# Nanobody variants against enamine deaminase RidA

Target, enamine deaminase RidA: MKKKVHPLYYGGKKQKFARSVVSGGFIFLSGSSGRTIETGEVSSNDVTEQTKVALDKVTLALAEAGSNLEHIVKMTIYLRNMKDYQAMRDAEFQYYQNHCPSLAEDPPASTVVQVVSLSKPSMLVEFDAIAILPDD

Starting nanobody (both chains are numbered sequentially): QVQLVESGGALVQPGGSLRLSCAASGFTSPINAGSWYRQAPGKEREWVAAIILESGLSSYEDSVKGRFTISRDDARNTVYLQMNSLKPEDTAVYYCARIARKDKKLVTYWGQGTQVTVSS

This is the structural model for those sequences.
């Protein structure tokens, strides 16, 4: 099976890792955070807002790869502070309710861990998604 | 019922500009993204750009980045594709697409396409 790589850009600058890799009927997304695609900077100190930006980026990356939110099977979620767990889960659920109600009803497998740091000090959360590439 | 209508395709010289429009009607459920695809004769359809309708966050295929801009007008329920610095390789039928709920599933709705031809 061949792999297909979709490059990642922040502020027009190509990154040294992919946005996604498609292989074996699966889509592996790079971690999605509150960093905006336009600038590569985090624009909010609020984990709820960073979750919305991260899930918007997941949605866009899935569209690029030929899929959508319905096909997410696994989320691994990195939090800077576990006290943000409930706010993050509420934001995630609300996002699914607004954009993909079937995923809110039948959610992906999920792991959440607290980490010492993420790649930028202002990042509060990062989402690592695996999805299915649907048949045409 | 549900309709997507593209307009704005034309013949244009290299370096020219066009604005495509995709007007939507009949949608009764949340729509999370609007997008544009294109297909040249004898080739597979390829993704061009997408926009999250709620937030305005957008992304682009590499070859169009910096030349094309996707946008939306919520009042008119319309998604646009502004295409600048057009090249012959941009020649294709351009399709708009919207993801929306039908019953309990997400469905991609497609427009009929609008022809863009870039030739010298």
């Amino acid at each position: 099976m061949k792999k297909k790589v979709h490059p990642l850009y922040y502020g027009g600058k190509k990154q040294k890792f992919a946005r996604s890799v498609v292989s074996g009927g699966f889509i592996f997304l790079s971690g999605s955070s509150g960093r905006t695609i336009e600038t590569g900077e985090v624009s909010s100190n609020d984990v709820t807002e960073q979750t919305k930006v991260a899930l918007d980026k997941v949605t866009l990356a899935l569209a690029e790869a030929g899929s959508n939110l319905e096909h997410i099977v696994k989320m691994t979620i990195y939090l800077r502070n576990m006290k943000d767990y409930q706010a993050m889960r509420d934001a995630e659920f609300q996002y699914y309710q607004n954009h993909c109600p079937s995923l809110a009803e039948d959610p992906p497998a999920s792991t959440v861990v607290q980490v010492v740091s993420l790649s930028k000090p202002s990042m509060l959360v990062e989402f690592d998604a695996i999805a299915i590439l649907p048949d045409d | 019922q549900v309709q997507l209508v593209e307009s704005g395709g034309a013949l244009v010289q290299p370096g020219g500009s066009l604005r495509l429009s995709c007007a939507a009607s009949g949608f009764t459920s949340p729509i999370n993204a609007g997008s544009w695809y294109r297909q040249a004769p004898g080739k597979e359809r390829e993704w061009v750009a997408a926009i999250i309708l709620e937030s305005g966050l957008s992304s682009y295929e590499d070859s169009v980045k910096g030349r094309f801009t996707i946008s939306r007008d919520d009042a008119r329920n319309t998604v646009y594709l502004q295409m600048n610095s057009l090249k012959p390789e941009d020649t294709a039928v351009y399709y708009c697409a919207r993801i929306a709920r039908k019953d309990k599933k997400l469905v991609t709705y497609w427009g009929q396409g609008t022809q863009v031809t870039v030739s010298s």

All structures and binding effects here are computed predictions, and experiments might show something different.

## Design 1

After the mutation I to W at position 52, does the binder attach better than the starting design?

Prediction: No, it attaches far less well. In the starting design, I52 in the binder's CDR2 loop rests against D56, T59 and L60 on a target helix. With tryptophan there, no reliable bound arrangement emerges. The double ring is probably too bulky for this spot.

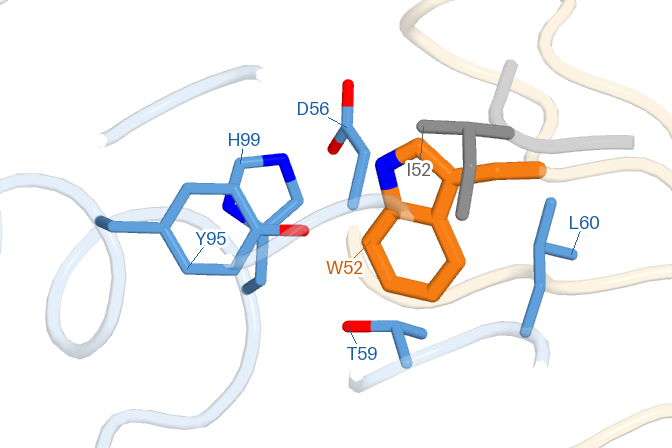
I to W at position 52, with the old side chain in gray, the new one in orange, and target D56, T59, L60, Y95 and H99 in blue. Throughout, dashed lines are the polar contacts of just the one model drawn; the text follows the consensus of the predictions, so the two can differ.

## Design 2

Does L to K at position 106 raise binding?

Prediction: It doesn't; it lowers modelled binding sharply. Binder L106, in CDR3, lies against target C100 while its backbone hydrogen-bonds to target E70. The lysine variant cannot be placed on the target with confidence. Although acidic E70 is nearby, the side chain's own surroundings seem to favor hydrocarbon over charge.

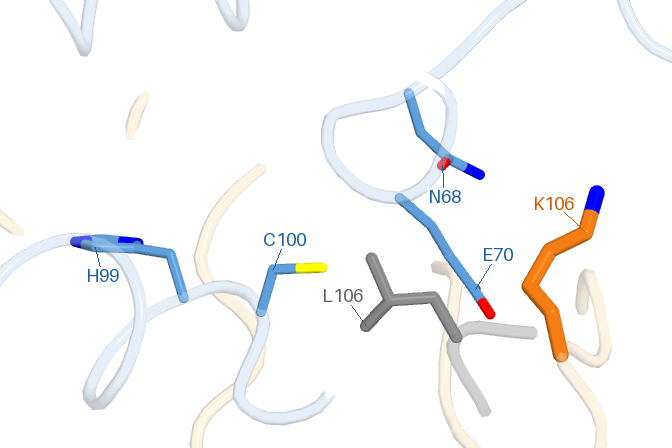
L to K at position 106, laid onto the earlier design's pose beside target N68, E70, H99 and C100.

## Design 3

Is S to N at position 58, together with L to K at position 106, positive, negative or null for affinity?

Prediction: Strongly negative, most likely. Binder S58 only grazes target I37 and L60, and the double mutant has no dependable bound structure. The lysine is already very damaging alone, so it could account for the loss. The asparagine fails to rescue it.

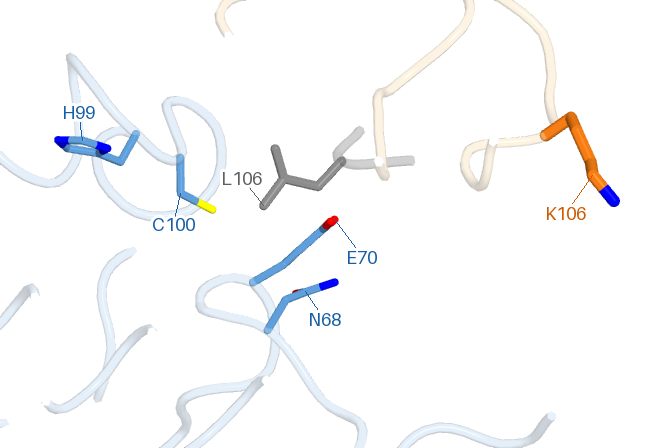
L to K at position 106 in the double mutant, laid onto the earlier design's pose near target N68, E70, H99 and C100.

## Design 4

With N to T at position 32 and A to I at position 50, is the binder likely to gain or lose affinity?

Prediction: Likely to lose a great deal. Binder N32, in CDR1, hydrogen-bonds to the backbone of target H99. The shorter threonine still touches H99 but lacks that bond. At binder position 50, alanine hardly reaches target L60, whereas isoleucine presses on L60 and A63. The missing bond or crowding against the helix could be responsible, and this design cannot separate them.

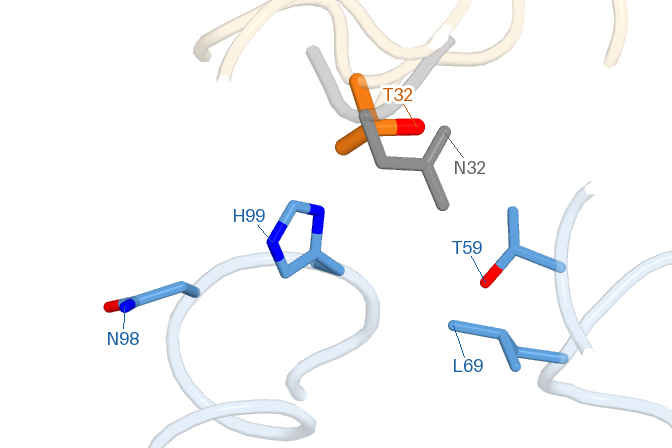
N to T at position 32, with target T59, L69, N98 and H99.

## Design 5

Which binds more tightly, the variant with I to Y at position 52 or the running best?

Prediction: The running best, by a wide computed margin. The isoleucine's fit against target D56, T59 and L60 gives way to an uncertain placement of the binder. Tyrosine and tryptophan fare alike, which suggests too little room here for an aromatic ring.

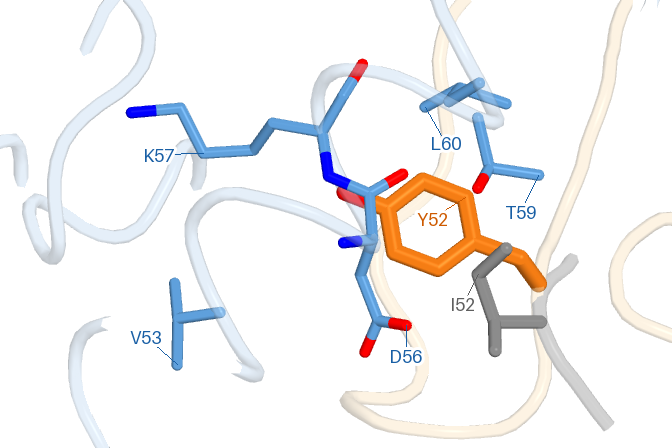
I to Y at position 52, with target V53, D56, K57, T59 and L60.

## Design 6

Does the binder attach better after E to N at position 54?

Prediction: No, it attaches much less well. Binder E54, in CDR2, hydrogen-bonds to target H99, and the asparagine variant finds no convincing way to sit on the target. Asparagine can form hydrogen bonds too, but it is shorter and uncharged, so the histidine may need glutamate's reach, its charge or both.

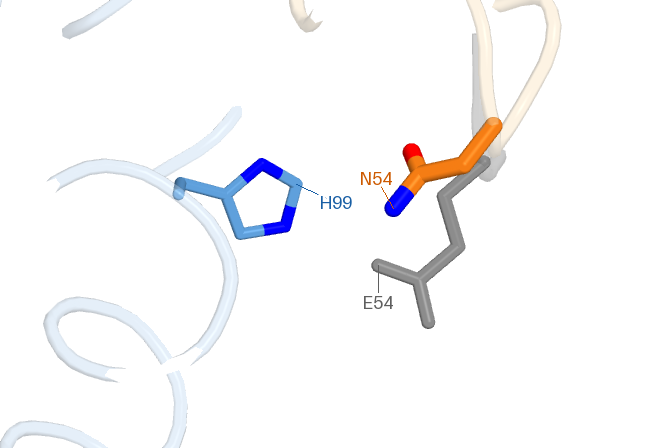
E to N at position 54, with target H99.

## Design 7

Does S to V at position 58 raise binding?

Prediction: It doesn't; expected binding is flat. Binder S58 skims target I37 and L60, and valine adds only a faint contact with target E38. A side chain so little engaged probably gains little from becoming more hydrophobic. The starting design remains the running best.

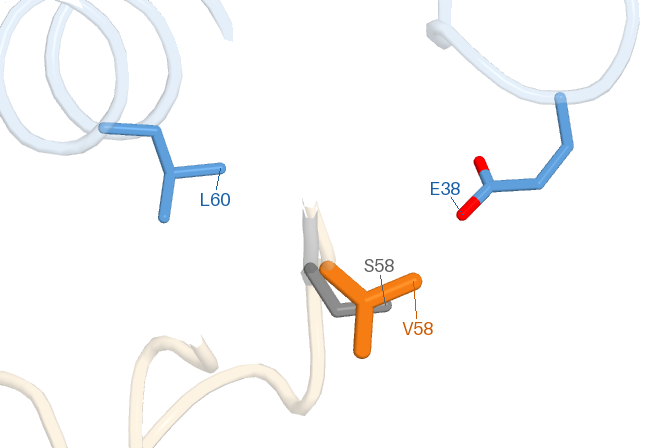
S to V at position 58, with target E38 and L60.

## Design 8

How does S to W at position 59 rate for affinity: positive, negative or null?

Prediction: Negative, most likely. Binder S59 makes only glancing contact with target R19, I37 and L60. Tryptophan lies against all of these and reaches target K57 and A61, but binder L57 loses its hold on target I37. The ring may be competing with its neighbor for the same surface, so touching more of the target need not mean fitting it better.

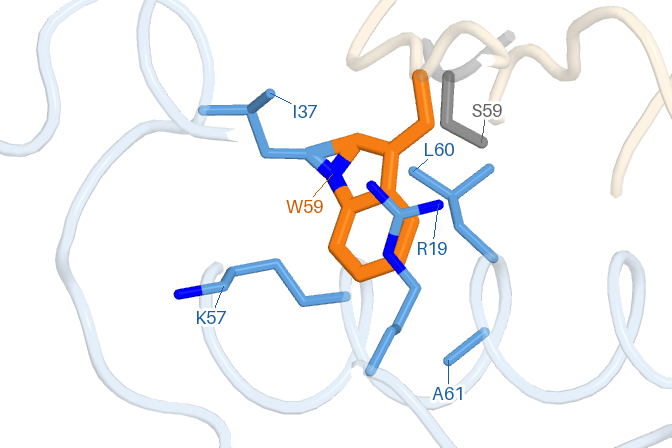
S to W at position 59, with target R19, I37, K57, L60 and A61.

## Design 9

Is the variant with L to M at position 57 likely to gain or lose affinity?

Prediction: Likely to gain affinity. Binder L57, in CDR2, sits against target I37, D56 and L60. Methionine keeps those partners and extends to target V53 and K57. Its longer, unbranched side chain plausibly follows the helix surface more closely, meeting even the carbon portions of charged residues. This design becomes the running best, and M57 is carried forward.

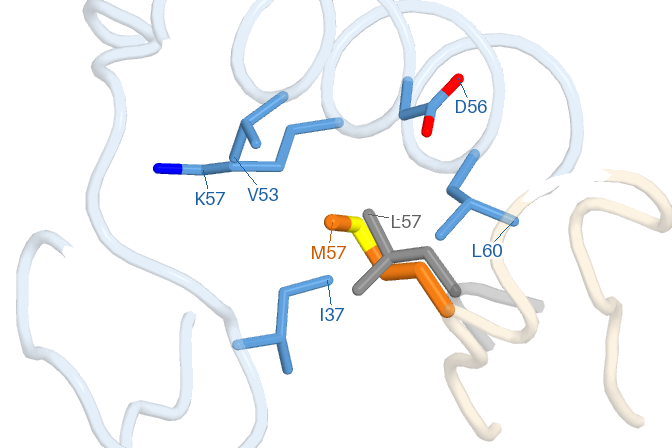
L to M at position 57, with target I37, V53, D56, K57 and L60.

## Design 10

Between the running best and a variant with I to Y at position 51, which binds more tightly?

Prediction: The running best does. Either residue at binder position 51 merely brushes target L60, and the variant even gains a hydrogen bond between binder N32 and target H99. These contacts do not explain the predicted loss.

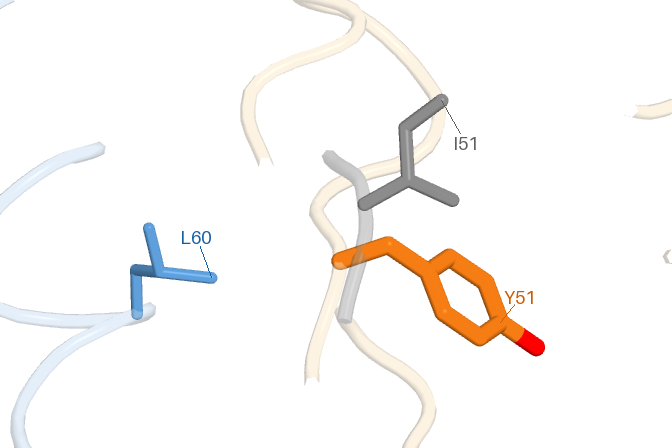
I to Y at position 51, with target L60.

## Design 11

After N to T at position 32 and S to K at position 55, does the binder attach better than before?

Prediction: No, it attaches far less well. In the running best, binder N32 only grazes target H99, and threonine is similarly loose against target T59 and H99. Binder S55 hydrogen-bonds to target D56, and lysine replaces that bond with a salt bridge.

Elsewhere, binder Y37 gains a hydrogen bond to the backbone of target A63 and binder I99 meets target N68, while binder K104 loses its backbone bond to target S102. The long lysine may shift the binder's seating, but neither mutation is tested alone, so neither can take the blame.

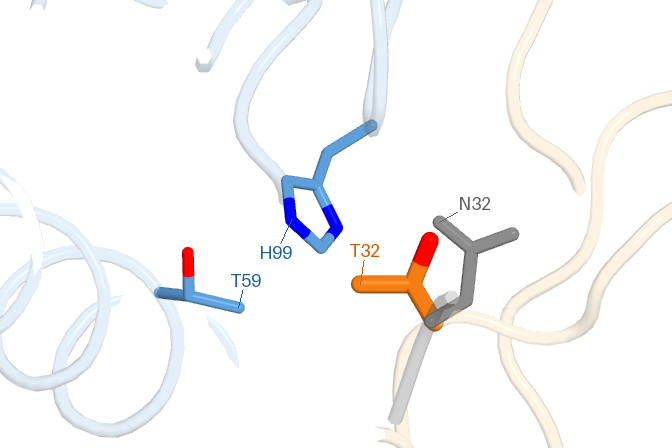
N to T at position 32, with target T59 and H99.

## Design 12

Does I to L at position 31 raise binding?

Prediction: It doesn't; computed binding stays about level. Neither side chain at this CDR1 position keeps in contact with the target, which probably explains the tolerance. Binder L106 gains contact with target E70, while binder K104 loses its backbone bond to target S102 and its salt bridge to target E105, with little net effect. The mutation is not kept.

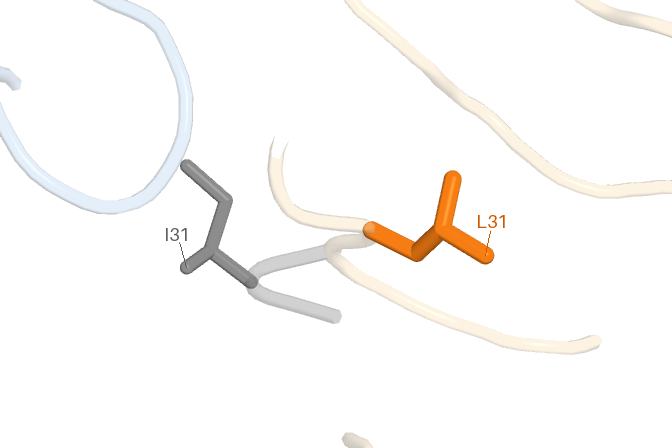
I to L at position 31, with the old binder laid onto the new pose and no target residue close enough to draw.

## Design 13

Taken together, are A to W at position 50 and M to K at position 57 positive, negative or null for affinity?

Prediction: Heavily negative, most likely. Binder A50 lies just within reach of target L60, and binder M57 covers target I37, V53, D56, K57 and L60. The variant yields no trustworthy complex. Tryptophan may crowd the helix, and lysine would bring a charge onto a largely hydrophobic patch beside the target's own K57. Either could do the damage.

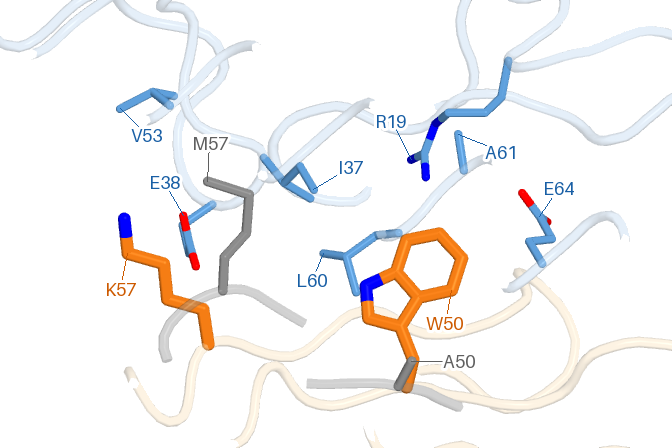
M to K at position 57 and A to W at position 50, with target R19, I37, E38, V53, L60, A61 and E64.

## Design 14

Is affinity likely to rise or fall with I to T at position 52?

Prediction: Likely to fall steeply. Threonine stays against target D56 and L60 and adds a hydrogen bond to D56, but gives up the isoleucine's contact with target T59. The backbone bond between binder K104 and target S102 also disappears. The new polar bond apparently cannot make up for the lost hydrophobic bulk.

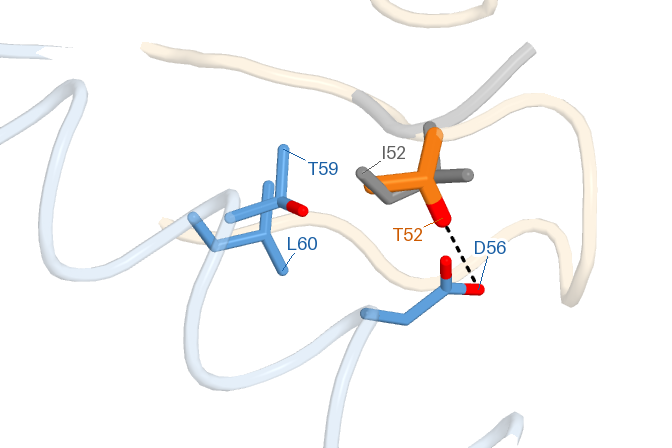
I to T at position 52, with target D56, T59 and L60.

## Design 15

Which holds the target more tightly, the variant with I to L at position 52 or the running best?

Prediction: The leucine variant. It meets target D56, T59 and L60 just as isoleucine does, and the new contacts appear in CDR3. Binder R101 now touches target N98 and hydrogen-bonds to its backbone, and binder K104 settles against target P101. Leucine keeps the size and hydrophobicity of isoleucine but branches farther out, which may let the whole binder seat better. L52 joins M57 in the running best.

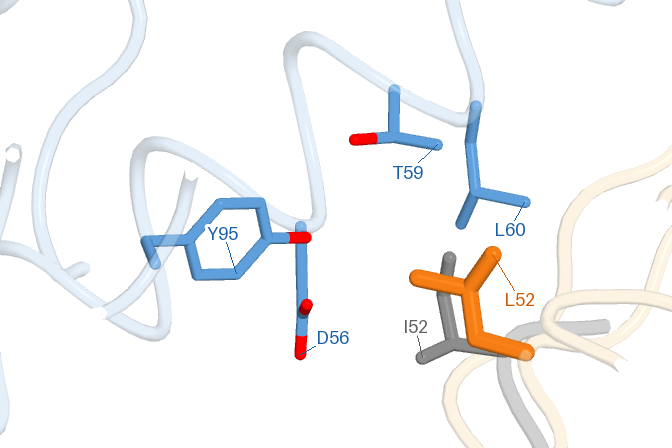
I to L at position 52, with target D56, T59, L60 and Y95.

## Design 16

Do N to P at position 32 and L to F at position 106 make the binder attach better?

Prediction: No, it attaches much more weakly. In the running best, binder N32 hydrogen-bonds to the backbone of target H99; proline touches H99 but has no hydrogen to donate. Binder F106 keeps the backbone bond to target E70 and the contact with target C100, but trades target N68 for side-chain contact with E70, H99 and P101. The CDR3 contacts gained in design 15 vanish. The loss may stem from the rigid proline, the larger ring or both.

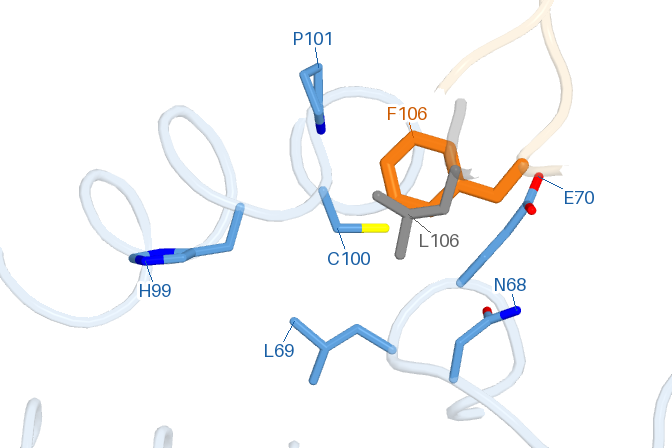
L to F at position 106, with target N68, L69, E70, H99, C100 and P101.

## Design 17

Does L to D at position 106 raise binding?

Prediction: It doesn't; it greatly lowers expected binding. Binder L106 nestles against target N68 and C100, with its backbone bonded to target E70. Aspartate loses that bond and only skims target E70, H99 and C100. Binder R101 also lets go of target N98, and binder K104 of target P101. Repulsion from E70 may contribute, but lysine fares badly too, so the simpler inference is that this site needs a nonpolar side chain.

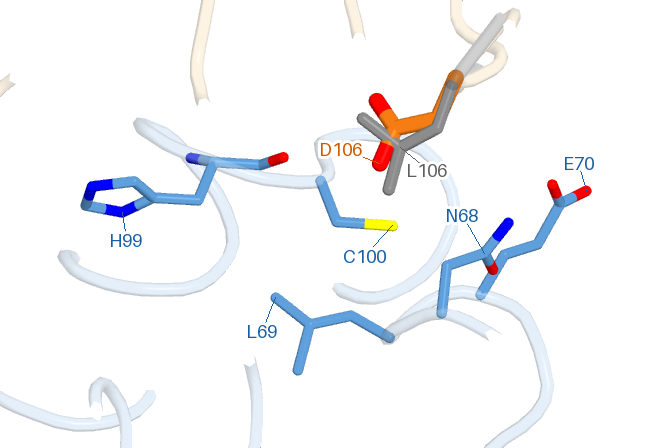
L to D at position 106, with target N68, L69, E70, H99 and C100.

## Design 18

Is the pairing of S to D at position 59 with I to L at position 99 positive, negative or null for affinity?

Prediction: Positive, most likely. Binder S59 rests on target L60. Aspartate keeps that contact, adds target I37 and forms a salt bridge with target R19. In CDR3, binder I99 has no lasting target contact and leucine just brushes target N68, while binder R101 keeps its hydrogen bond to target N98 but no longer leans on it. The salt bridge is an appealing explanation, though the two mutations are not tested apart. Both are carried forward.

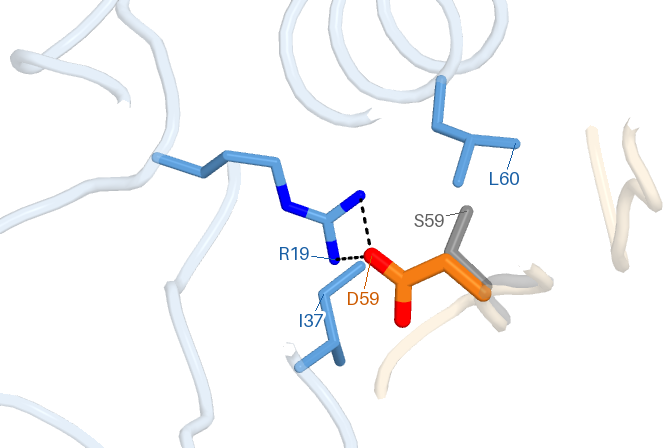
S to D at position 59, with target R19, I37 and L60.

## What this target wants from a binder

Design 18 is the best overall and is predicted to bind far better than the start. It carries I to L at position 52, L to M at position 57, S to D at position 59 and I to L at position 99.

Final nanobody: QVQLVESGGALVQPGGSLRLSCAASGFTSPINAGSWYRQAPGKEREWVAAILLESGMSDYEDSVKGRFTISRDDARNTVYLQMNSLKPEDTAVYYCARLARKDKKLVTYWGQGTQVTVSS

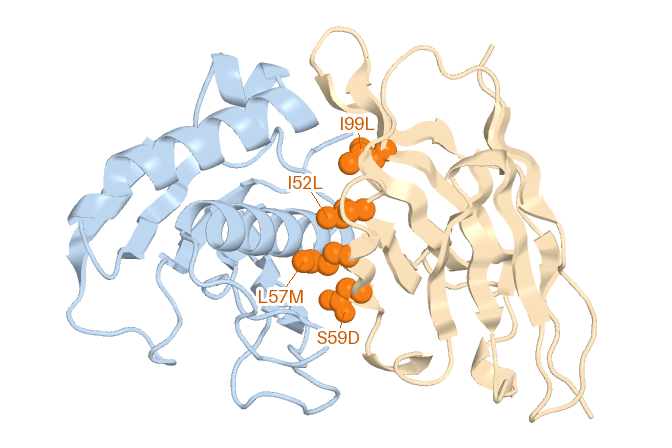
The whole final complex, with the target in pale blue, the binder in pale orange and the side chains that differ from the start as orange spheres.

The predictions favor medium-sized nonpolar side chains against the target helix that bears D56, T59 and L60. Of those tried, leucine does best at binder position 52 and methionine at 57, while framework W47 covers target A63 and E64. In CDR3, they favor leucine at 106, lying against target N68 and C100 with its backbone bonded to target E70.

Around these, the predictions favor matched polar partners: glutamate at binder position 54 for target H99, and aspartate at 59, tested only alongside L99, for target R19. The best design also retains hydrogen bonds from binder N32 to the backbone of target H99 and from binder S55 to target D56. Its R101 bonds to the backbone of target N98, and its K104 and K105 form salt bridges with target E105 and E70, respectively.

The predictions disfavor aromatic rings or threonine at binder position 52, either charge at 106, asparagine at 54, tryptophan at 59 and tyrosine at 51. Replacing N32, enlarging A50 or placing lysine at 55 or 57 also looks risky, although that evidence comes only from paired mutations.